Nanobody changes against a DUF7417 domain-containing protein

Target, DUF7417 domain-containing protein: MTDSIEADEAPPKRHMTTLEACLICEGEKEADEATVLEAWAYLIRTGVVWSLQGFYGRTAADLIEGGTISRDGKVLV

Starting nanobody, numbered sequentially like the target: QVQLQESGGGSVQAGGSLKLSCAASGRTDLINVMGWFRQAPGQDREFVATILRDGDTYYADSVKGRFTISRDNAKNTGYLQMNSLKPEDTAVYYCAASISGPSRREEFWLYWGQGTQVTVSS

This is the structural model for those sequences.
Amino acid sequence: MTDSIEADEAPPKRHMTTLEACLICEGEKEADEATVLEAWAYLIRTGVVWSLQGFYGRTAADLIEGGTISRDGKVLV
Amino acid sequence: QVQLQESGGGSVQAGGSLKLSCAASGRTDLINVMGWFRQAPGQDREFVATILRDGDTYYADSVKGRFTISRDNAKNTGYLQMNSLKPEDTAVYYCAASISGPSRREEFWLYWGQGTQVTVSS
Repeated sequence: MTDSIEADEAPPKRHMTTLEACLICEGEKEADEATVLEAWAYLIRTGVVWSLQGFYGRTAADLIEGGTISRDGKVLV
Repeated sequence: QVQLQESGGGSVQAGGSLKLSCAASGRTDLINVMGWFRQAPGQDREFVATILRDGDTYYADSVKGRFTISRDNAKNTGYLQMNSLKPEDTAVYYCAASISGPSRREEFWLYWGQGTQVTVSS
């Protein structure tokens, strides 16, 4: 990953970590709506969301069923 | 986008009761937690209560035993039953909601109503 390839076109949230996503999703790190949605999308995309506490799985299922995030972890507007 | 609209505010004598409602609309699948904050004149906004989609509840110490938060997920509406009201409960009450887990800190809540006034006279 270099700073010149796709840097201007890459979503800034491509560098989110699992720890950061969990903190955001638990309400322990301040983030705007777009970033909160990307944190949930990240956990869904990686599959981590299904192996965590039930809160995560229930919320992820609601977001997928409601059409907000796809089953493969893409934020849908 | 989620829109929240409070109702049920008003004036009441000390010892009385009020029930606030918060109707959510828009992308209500984004609402994992609902909560209430309040702000008295000249003070910071204060956490009152929160309820998760699964029904778990949390309260500020100042309201425990007097206030009850509930929600009807099918109607996308939250409620705050306020009993044994005191003059110090006088404030603008704000409904809040978020995708994230609950927090006592207002900056971690994504969606806010415009507030409803509650006035408790002695």

None of these binders was made or assayed, so all structures and outcomes are predictions.

1. Phe108→Met in CDR3 scored above the starting sequence. The starting nanobody could not be placed reliably on the target, whereas Met108 lay against the target loop at Gly27, Lys29 and Glu30. A flexible, unbranched side chain may follow this loop more easily than a rigid ring. This became the parent sequence.

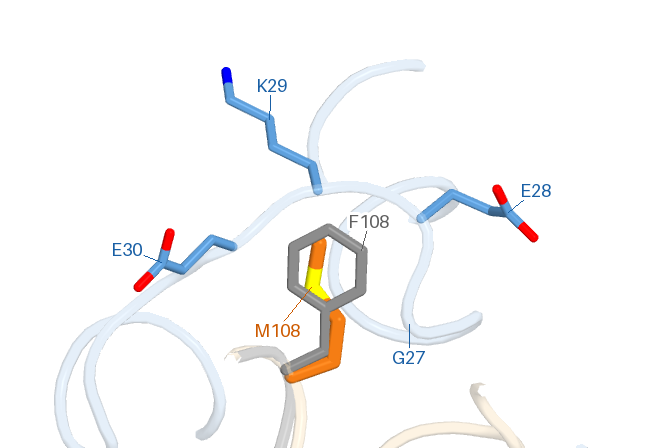
Phe108→Met beside target Gly27 to Glu30, with the old side chain gray, the new one orange and target residues blue. Here and below, any dashes link polar atoms that lie close in one sampled model; the text goes by what most predictions agree on, which may be fewer bonds.

2. Ile99→Val with Leu110→Glu, both in CDR3, scored far below the parent sequence and left the binding mode uncertain. Ile99 had rested on a hydrophobic patch of target Val36, Leu37, Trp40 and Leu63, and Leu110 on target Glu33 and Val36. Either trimming the first contact or putting an acid beside Glu33 could have been responsible.

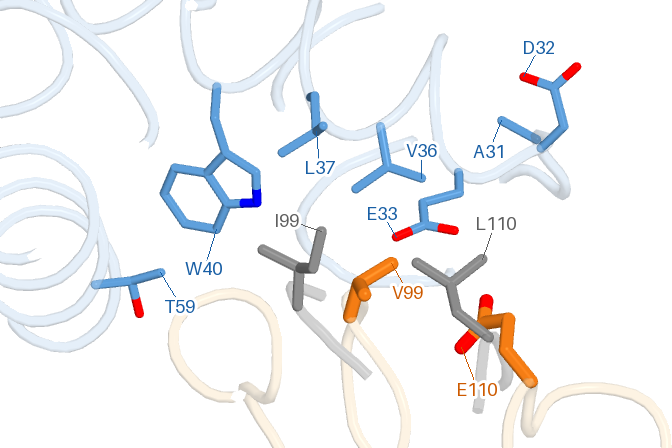
Ile99→Val and Leu110→Glu near target Glu33, Val36, Leu37 and Trp40.

3. Asn32→Asp in CDR1 also scored far below the parent sequence. Asn32 had touched and hydrogen-bonded to target Thr59, but the variant had no dependable placement. Aspartate is similar in size, so the likely problem was its negative charge on an acidic target, or the loss of the amide donor.

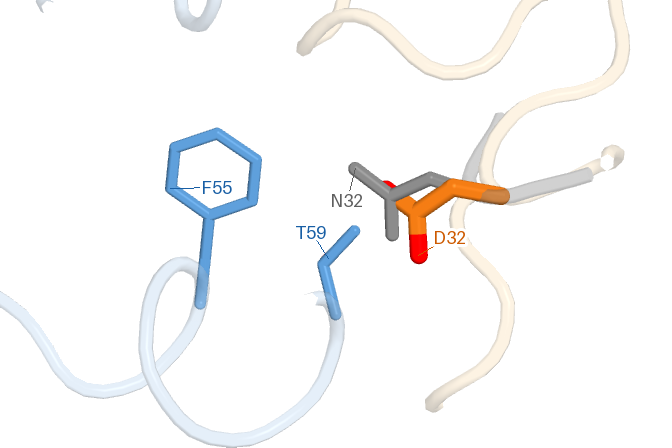
Asn32→Asp near target Phe55 and Thr59.

4. Asp29→Asn and Asn32→Ser in CDR1, plus Arg53→Leu in CDR2, scored above the parent sequence. Asn29 kept the contact with target Gly66 and the hydrogen bond to Thr68. Ser32 lost the hydrogen bond to target Thr59 but packed against it and Phe55. Leu53 traded a salt bridge with target Asp62 for contact with Arg58. Elsewhere, the backbone of binder Ile99 gained a hydrogen bond to target Trp40, while binder Ser100 lost one to the backbone of target Ile24. No single change could be credited, and all three were carried forward.

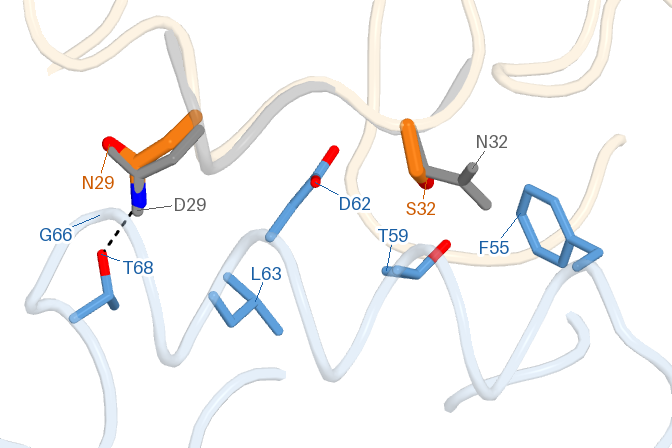
Asp29→Asn and Asn32→Ser with target Phe55, Thr59, Gly66 and Thr68.

5. With Ser100→Gly and Ser103→Pro in CDR3, the design scored above the parent sequence and replaced it. Ser100 had leaned on target Cys25, whereas Gly100 only grazed Trp40, Thr59 and Leu63. Pro103, like the serine, made little contact near target Gly27. The nanobody shifted, bringing its Leu30 onto target Glu33 and Val77, while its Asn29 left Gly66 and Thr68 for Val77. Glycine permits unusual backbone angles and proline restricts them, so the gain may have come from loop shape.

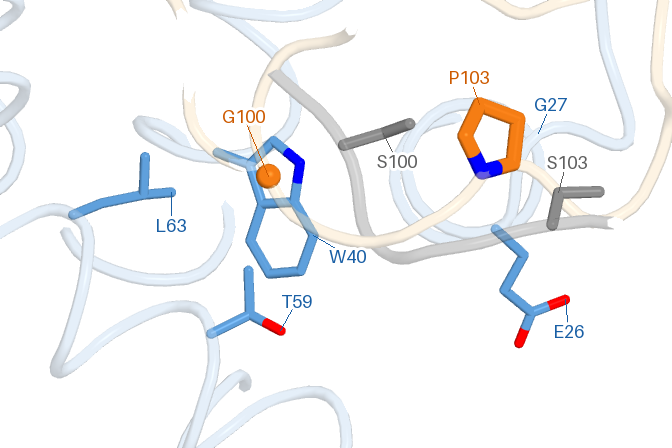
Ser100→Gly and Ser103→Pro near target Glu26, Gly27 and Trp40, with the old binder laid onto the new pose.

6. Asn29→Ser in CDR1, with Arg104→Asp and Met108→Phe in CDR3, scored far below the parent sequence, and no convincing complex emerged. Asn29 had touched target Val77, and Arg104 had formed salt bridges with target Glu26 and Glu28 plus a backbone hydrogen bond to Glu26. Aspartate would be expected to repel those acids, but this design also undid the helpful change at 108, so the cause was not isolated.

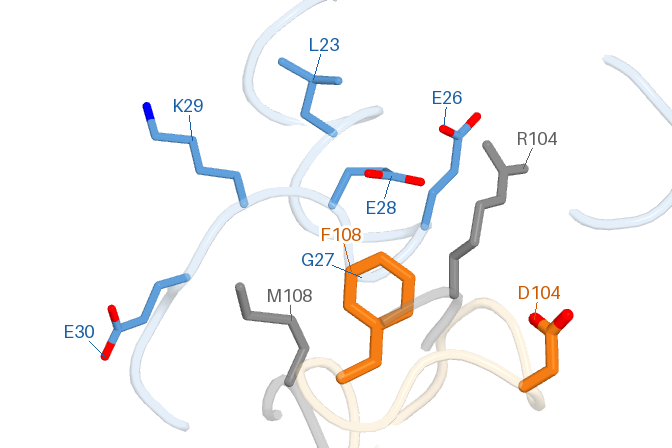
Arg104→Asp and Met108→Phe along target Glu26 to Glu30, with the variant laid onto the earlier pose.

7. Gly101→Leu in CDR3 scored above the parent sequence. Glycine had only brushed target Trp40, Phe55 and Thr59, while leucine packed against all three and Glu26. It probably filled a vacant space by the aromatic rings, burying nonpolar surface. Binder Leu110 also picked up contact with target Glu33. The change was kept.

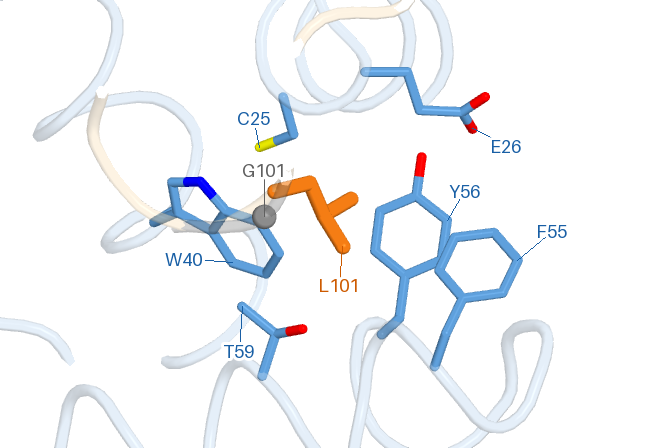
Gly101→Leu among target Glu26, Trp40, Phe55 and Thr59.

8. Pro103→His in CDR3 scored far below the new parent sequence. Both residues merely skimmed target Glu26 and Gly27, so their own contacts did not explain the drop. However, binder Leu101 lost target Trp40, and binder Arg104 lost its backbone hydrogen bond to Glu26 and its packing on Glu28. Proline may have been holding its neighbours in position.

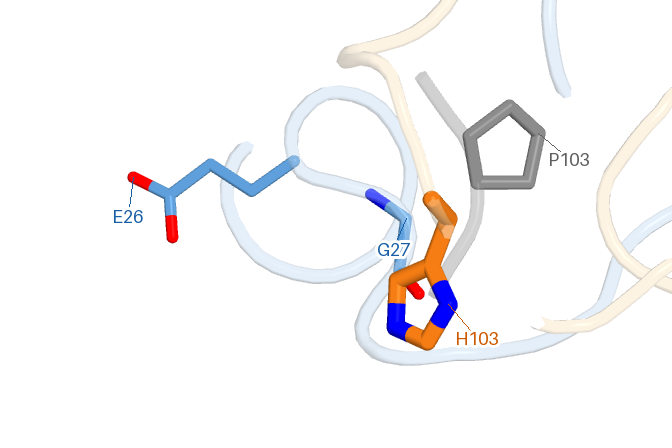
Pro103→His near target Glu26 and Gly27, with the old binder laid onto the new pose.

9. A design combining Leu30→Ile and Ser32→Tyr in CDR1 with Pro103→Gly in CDR3 scored far below the parent sequence and could not be positioned with confidence. Leu30 had nestled against target Glu33, Leu37 and Val77, while Ser32 had just reached target Leu63 and Pro103 had contributed little directly. Altered branching at 30, bulk at 32 and a looser CDR3 were all plausible causes.

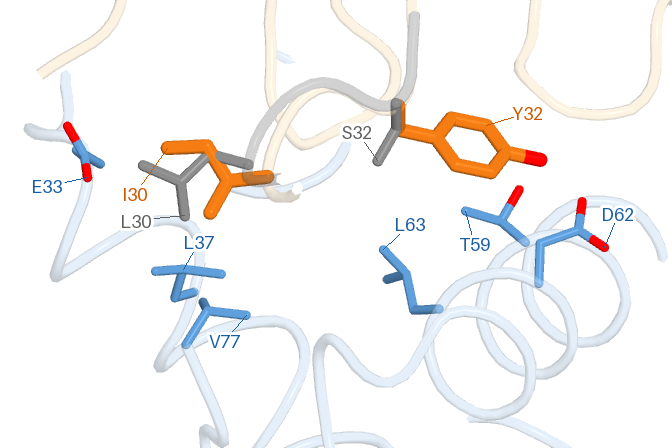
Leu30→Ile and Ser32→Tyr near target Glu33, Leu37, Leu63 and Val77, with the variant laid onto the earlier pose.

10. Leu30→Arg in CDR1 and Ile99→Phe in CDR3 together scored far below the parent sequence. Arg30 left leucine's site and formed salt bridges with target Asp62 and Glu65. Phe99 kept target Leu37 and exchanged Val36 for Trp40 and Leu63. Meanwhile, binder Arg27 lost its salt bridge to target Glu33, the Leu101 contact with Trp40 and the Arg104 backbone bond disappeared, and binder Glu107 came close to the like-charged target Glu30. The new salt bridges apparently did not make up for this disruption.

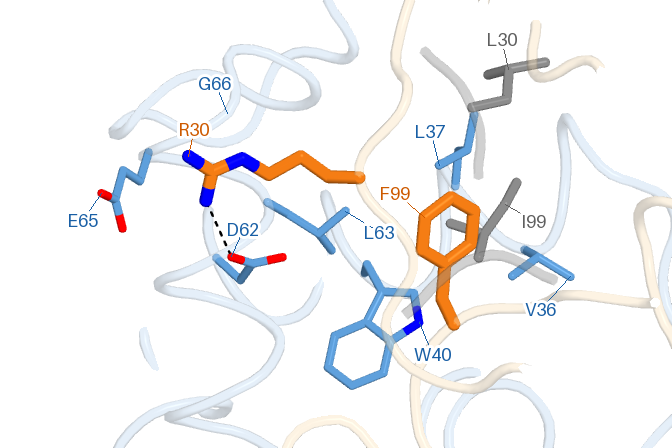
Leu30→Arg and Ile99→Phe with target Leu37, Trp40, Asp62 and Glu65.

11. Leu30→Ser alone scored below the parent sequence. Serine gave up target Glu33, Leu37 and Val77 and made only glancing contact with Leu63 and Thr68. The nanobody moved, gaining some packing elsewhere but again losing the Arg27 salt bridge, the Leu101 contact with Trp40 and the Arg104 backbone bond. This suggested that Leu30 helped seat the whole interface.

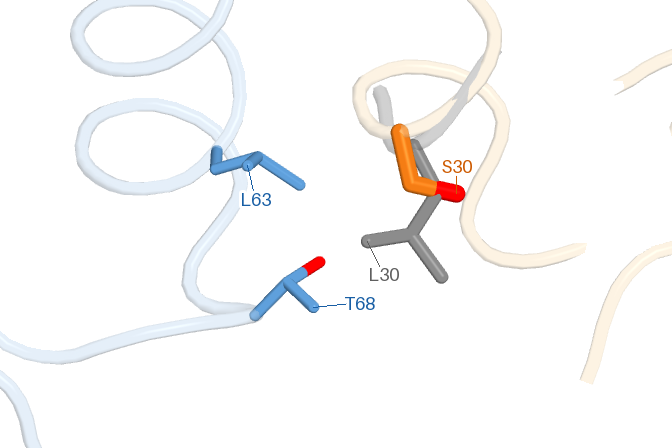
Leu30→Ser near target Leu63 and Thr68, with the old binder laid onto the new pose.

12. Leu30→Met in CDR1, with Met108→Arg and Leu110→Arg in CDR3, scored far below the parent sequence, with no trustworthy arrangement of the two chains. Arginine might seem suited to the nearby target Glu30 and Glu33. However, the old residues at 108 and 110 had also packed against target Lys29 and Val36, where a positive charge may fit poorly. Disturbing Leu30 could have contributed too.

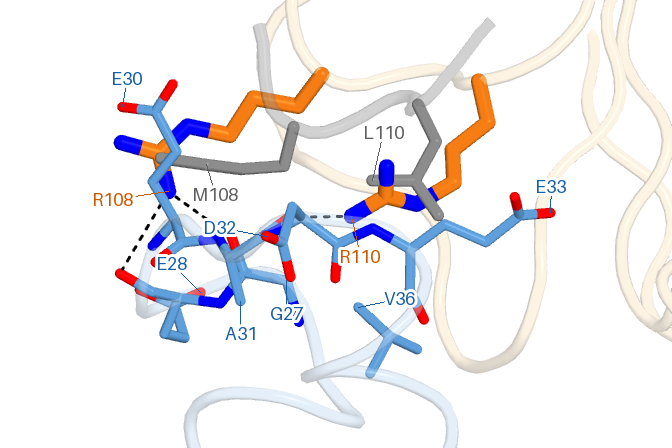
Met108→Arg and Leu110→Arg near target Gly27, Glu30, Glu33 and Val36.

13. The CDR3 pair Gly100→Leu and Pro103→Tyr scored far below the parent sequence and left the docking unresolved. Both original residues had made only light contact, Gly100 near target Trp40 and Pro103 near Glu26. Larger side chains may have crowded the interface or reshaped the loop.

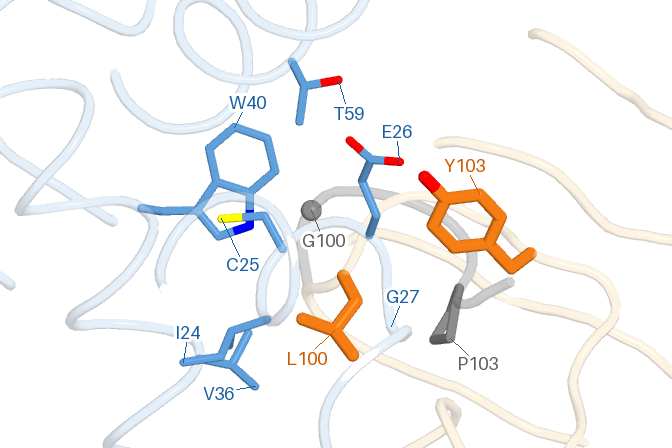
Gly100→Leu and Pro103→Tyr near target Glu26, Gly27 and Trp40, with the variant laid onto the earlier pose.

14. Asn29→Phe in CDR1, plus Gly100→Asn and Leu101→Met in CDR3, scored far below the parent sequence. No reliable complex was predicted. Asn29 had sat loosely by target Thr68 and Val77, so the likelier damage was in CDR3, where adding a side chain at 100 or replacing Leu101 could have spoiled the fit against target Trp40 and Phe55.

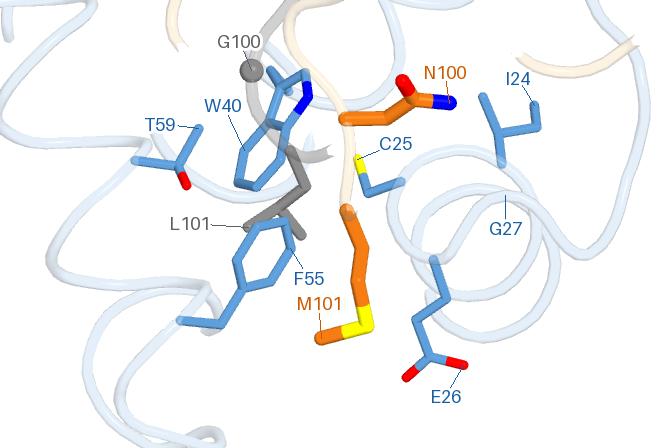
Gly100→Asn and Leu101→Met near target Glu26, Trp40, Phe55 and Thr59.

15. On its own, Leu101→Glu scored far below the parent sequence. Of leucine's target partners, glutamate kept only Phe55. Binder Leu30 also slipped off target Leu37 and Val77, and the Arg104 backbone bond was lost. An acid was probably a poor match for a largely nonpolar site bordered by target Glu26.

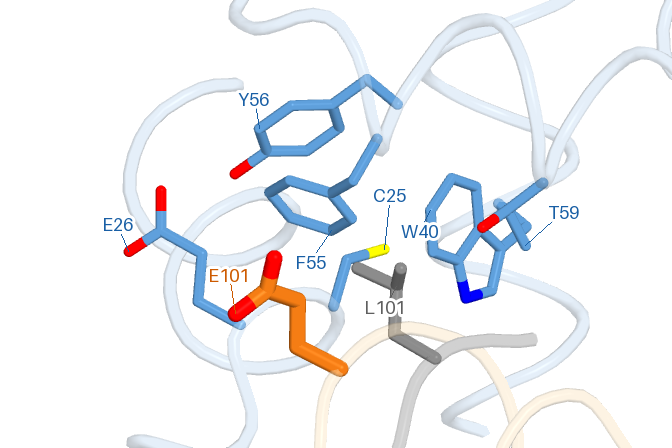
Leu101→Glu among target Glu26, Trp40, Phe55 and Thr59.

16. Gly100→Ala, Arg104→Gly and Met108→Phe, all in CDR3, scored far below the parent sequence and gave no credible placement. The design added a methyl near target Trp40, removed the side chain that paired with target Glu28, and restored the less favored ring at 108. Their effects could not be separated.

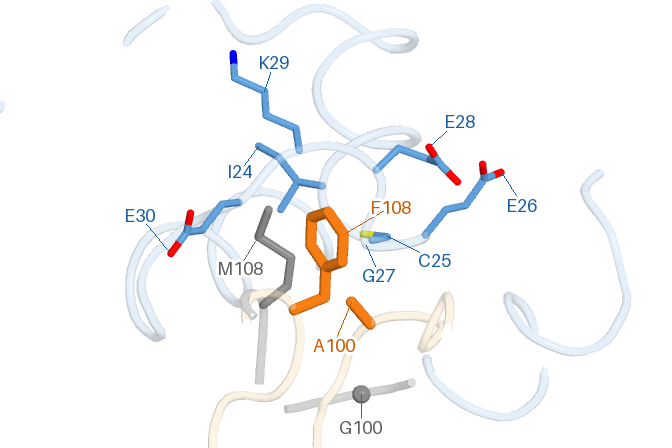
Gly100→Ala and Met108→Phe near target Ile24 to Glu30, with the main chain stretch around Gly27 among the residues drawn.

Design 7 was the best overall and scored far above the start, although its predicted interface was only moderately confident. It carried Asp29→Asn, Asn32→Ser, Arg53→Leu, Ser100→Gly, Gly101→Leu, Ser103→Pro and Phe108→Met.

Final sequence: QVQLQESGGGSVQAGGSLKLSCAASGRTNLISVMGWFRQAPGQDREFVATILLDGDTYYADSVKGRFTISRDNAKNTGYLQMNSLKPEDTAVYYCAASIGLPPRREEMWLYWGQGTQVTVSS

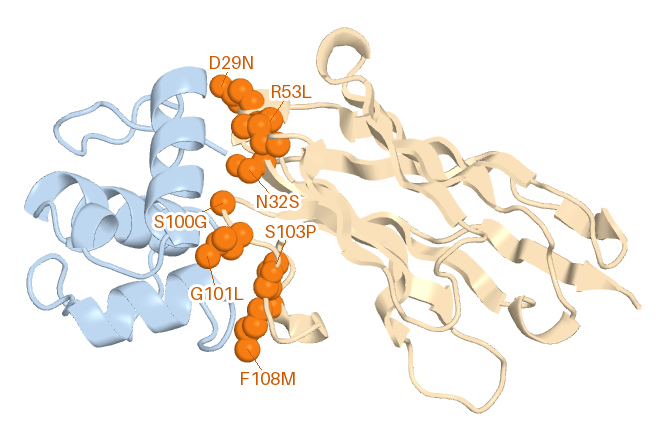
The final complex, with the target pale blue, the binder pale orange and side chains that differ from the start as orange spheres.

The predictions favor aliphatic side chains on the target's nonpolar patches. Single changes supported binder Leu101 against target Trp40 and Phe55, Leu30 against Leu37 and Val77, and Met108 along Gly27, Lys29 and Glu30. Binder Ile99 and Leu110 added packing around target Val36, though neither was changed alone.

Around this core, the modelled interface paired binder Arg104 and Arg105 with target Glu28, Arg27 and Tyr111 with Glu33, and Asp54 with Arg58, while Leu53 touched Asp62. Both CDR3 arginines also made backbone hydrogen bonds to the target loop.

The predictions further favor Pro103 and a small neutral residue at 32, with weaker evidence for Gly100. They argue against acids at 32 or 101, phenylalanine at 108, a small polar residue at 30, and giving up nonpolar packing for extra salt bridges.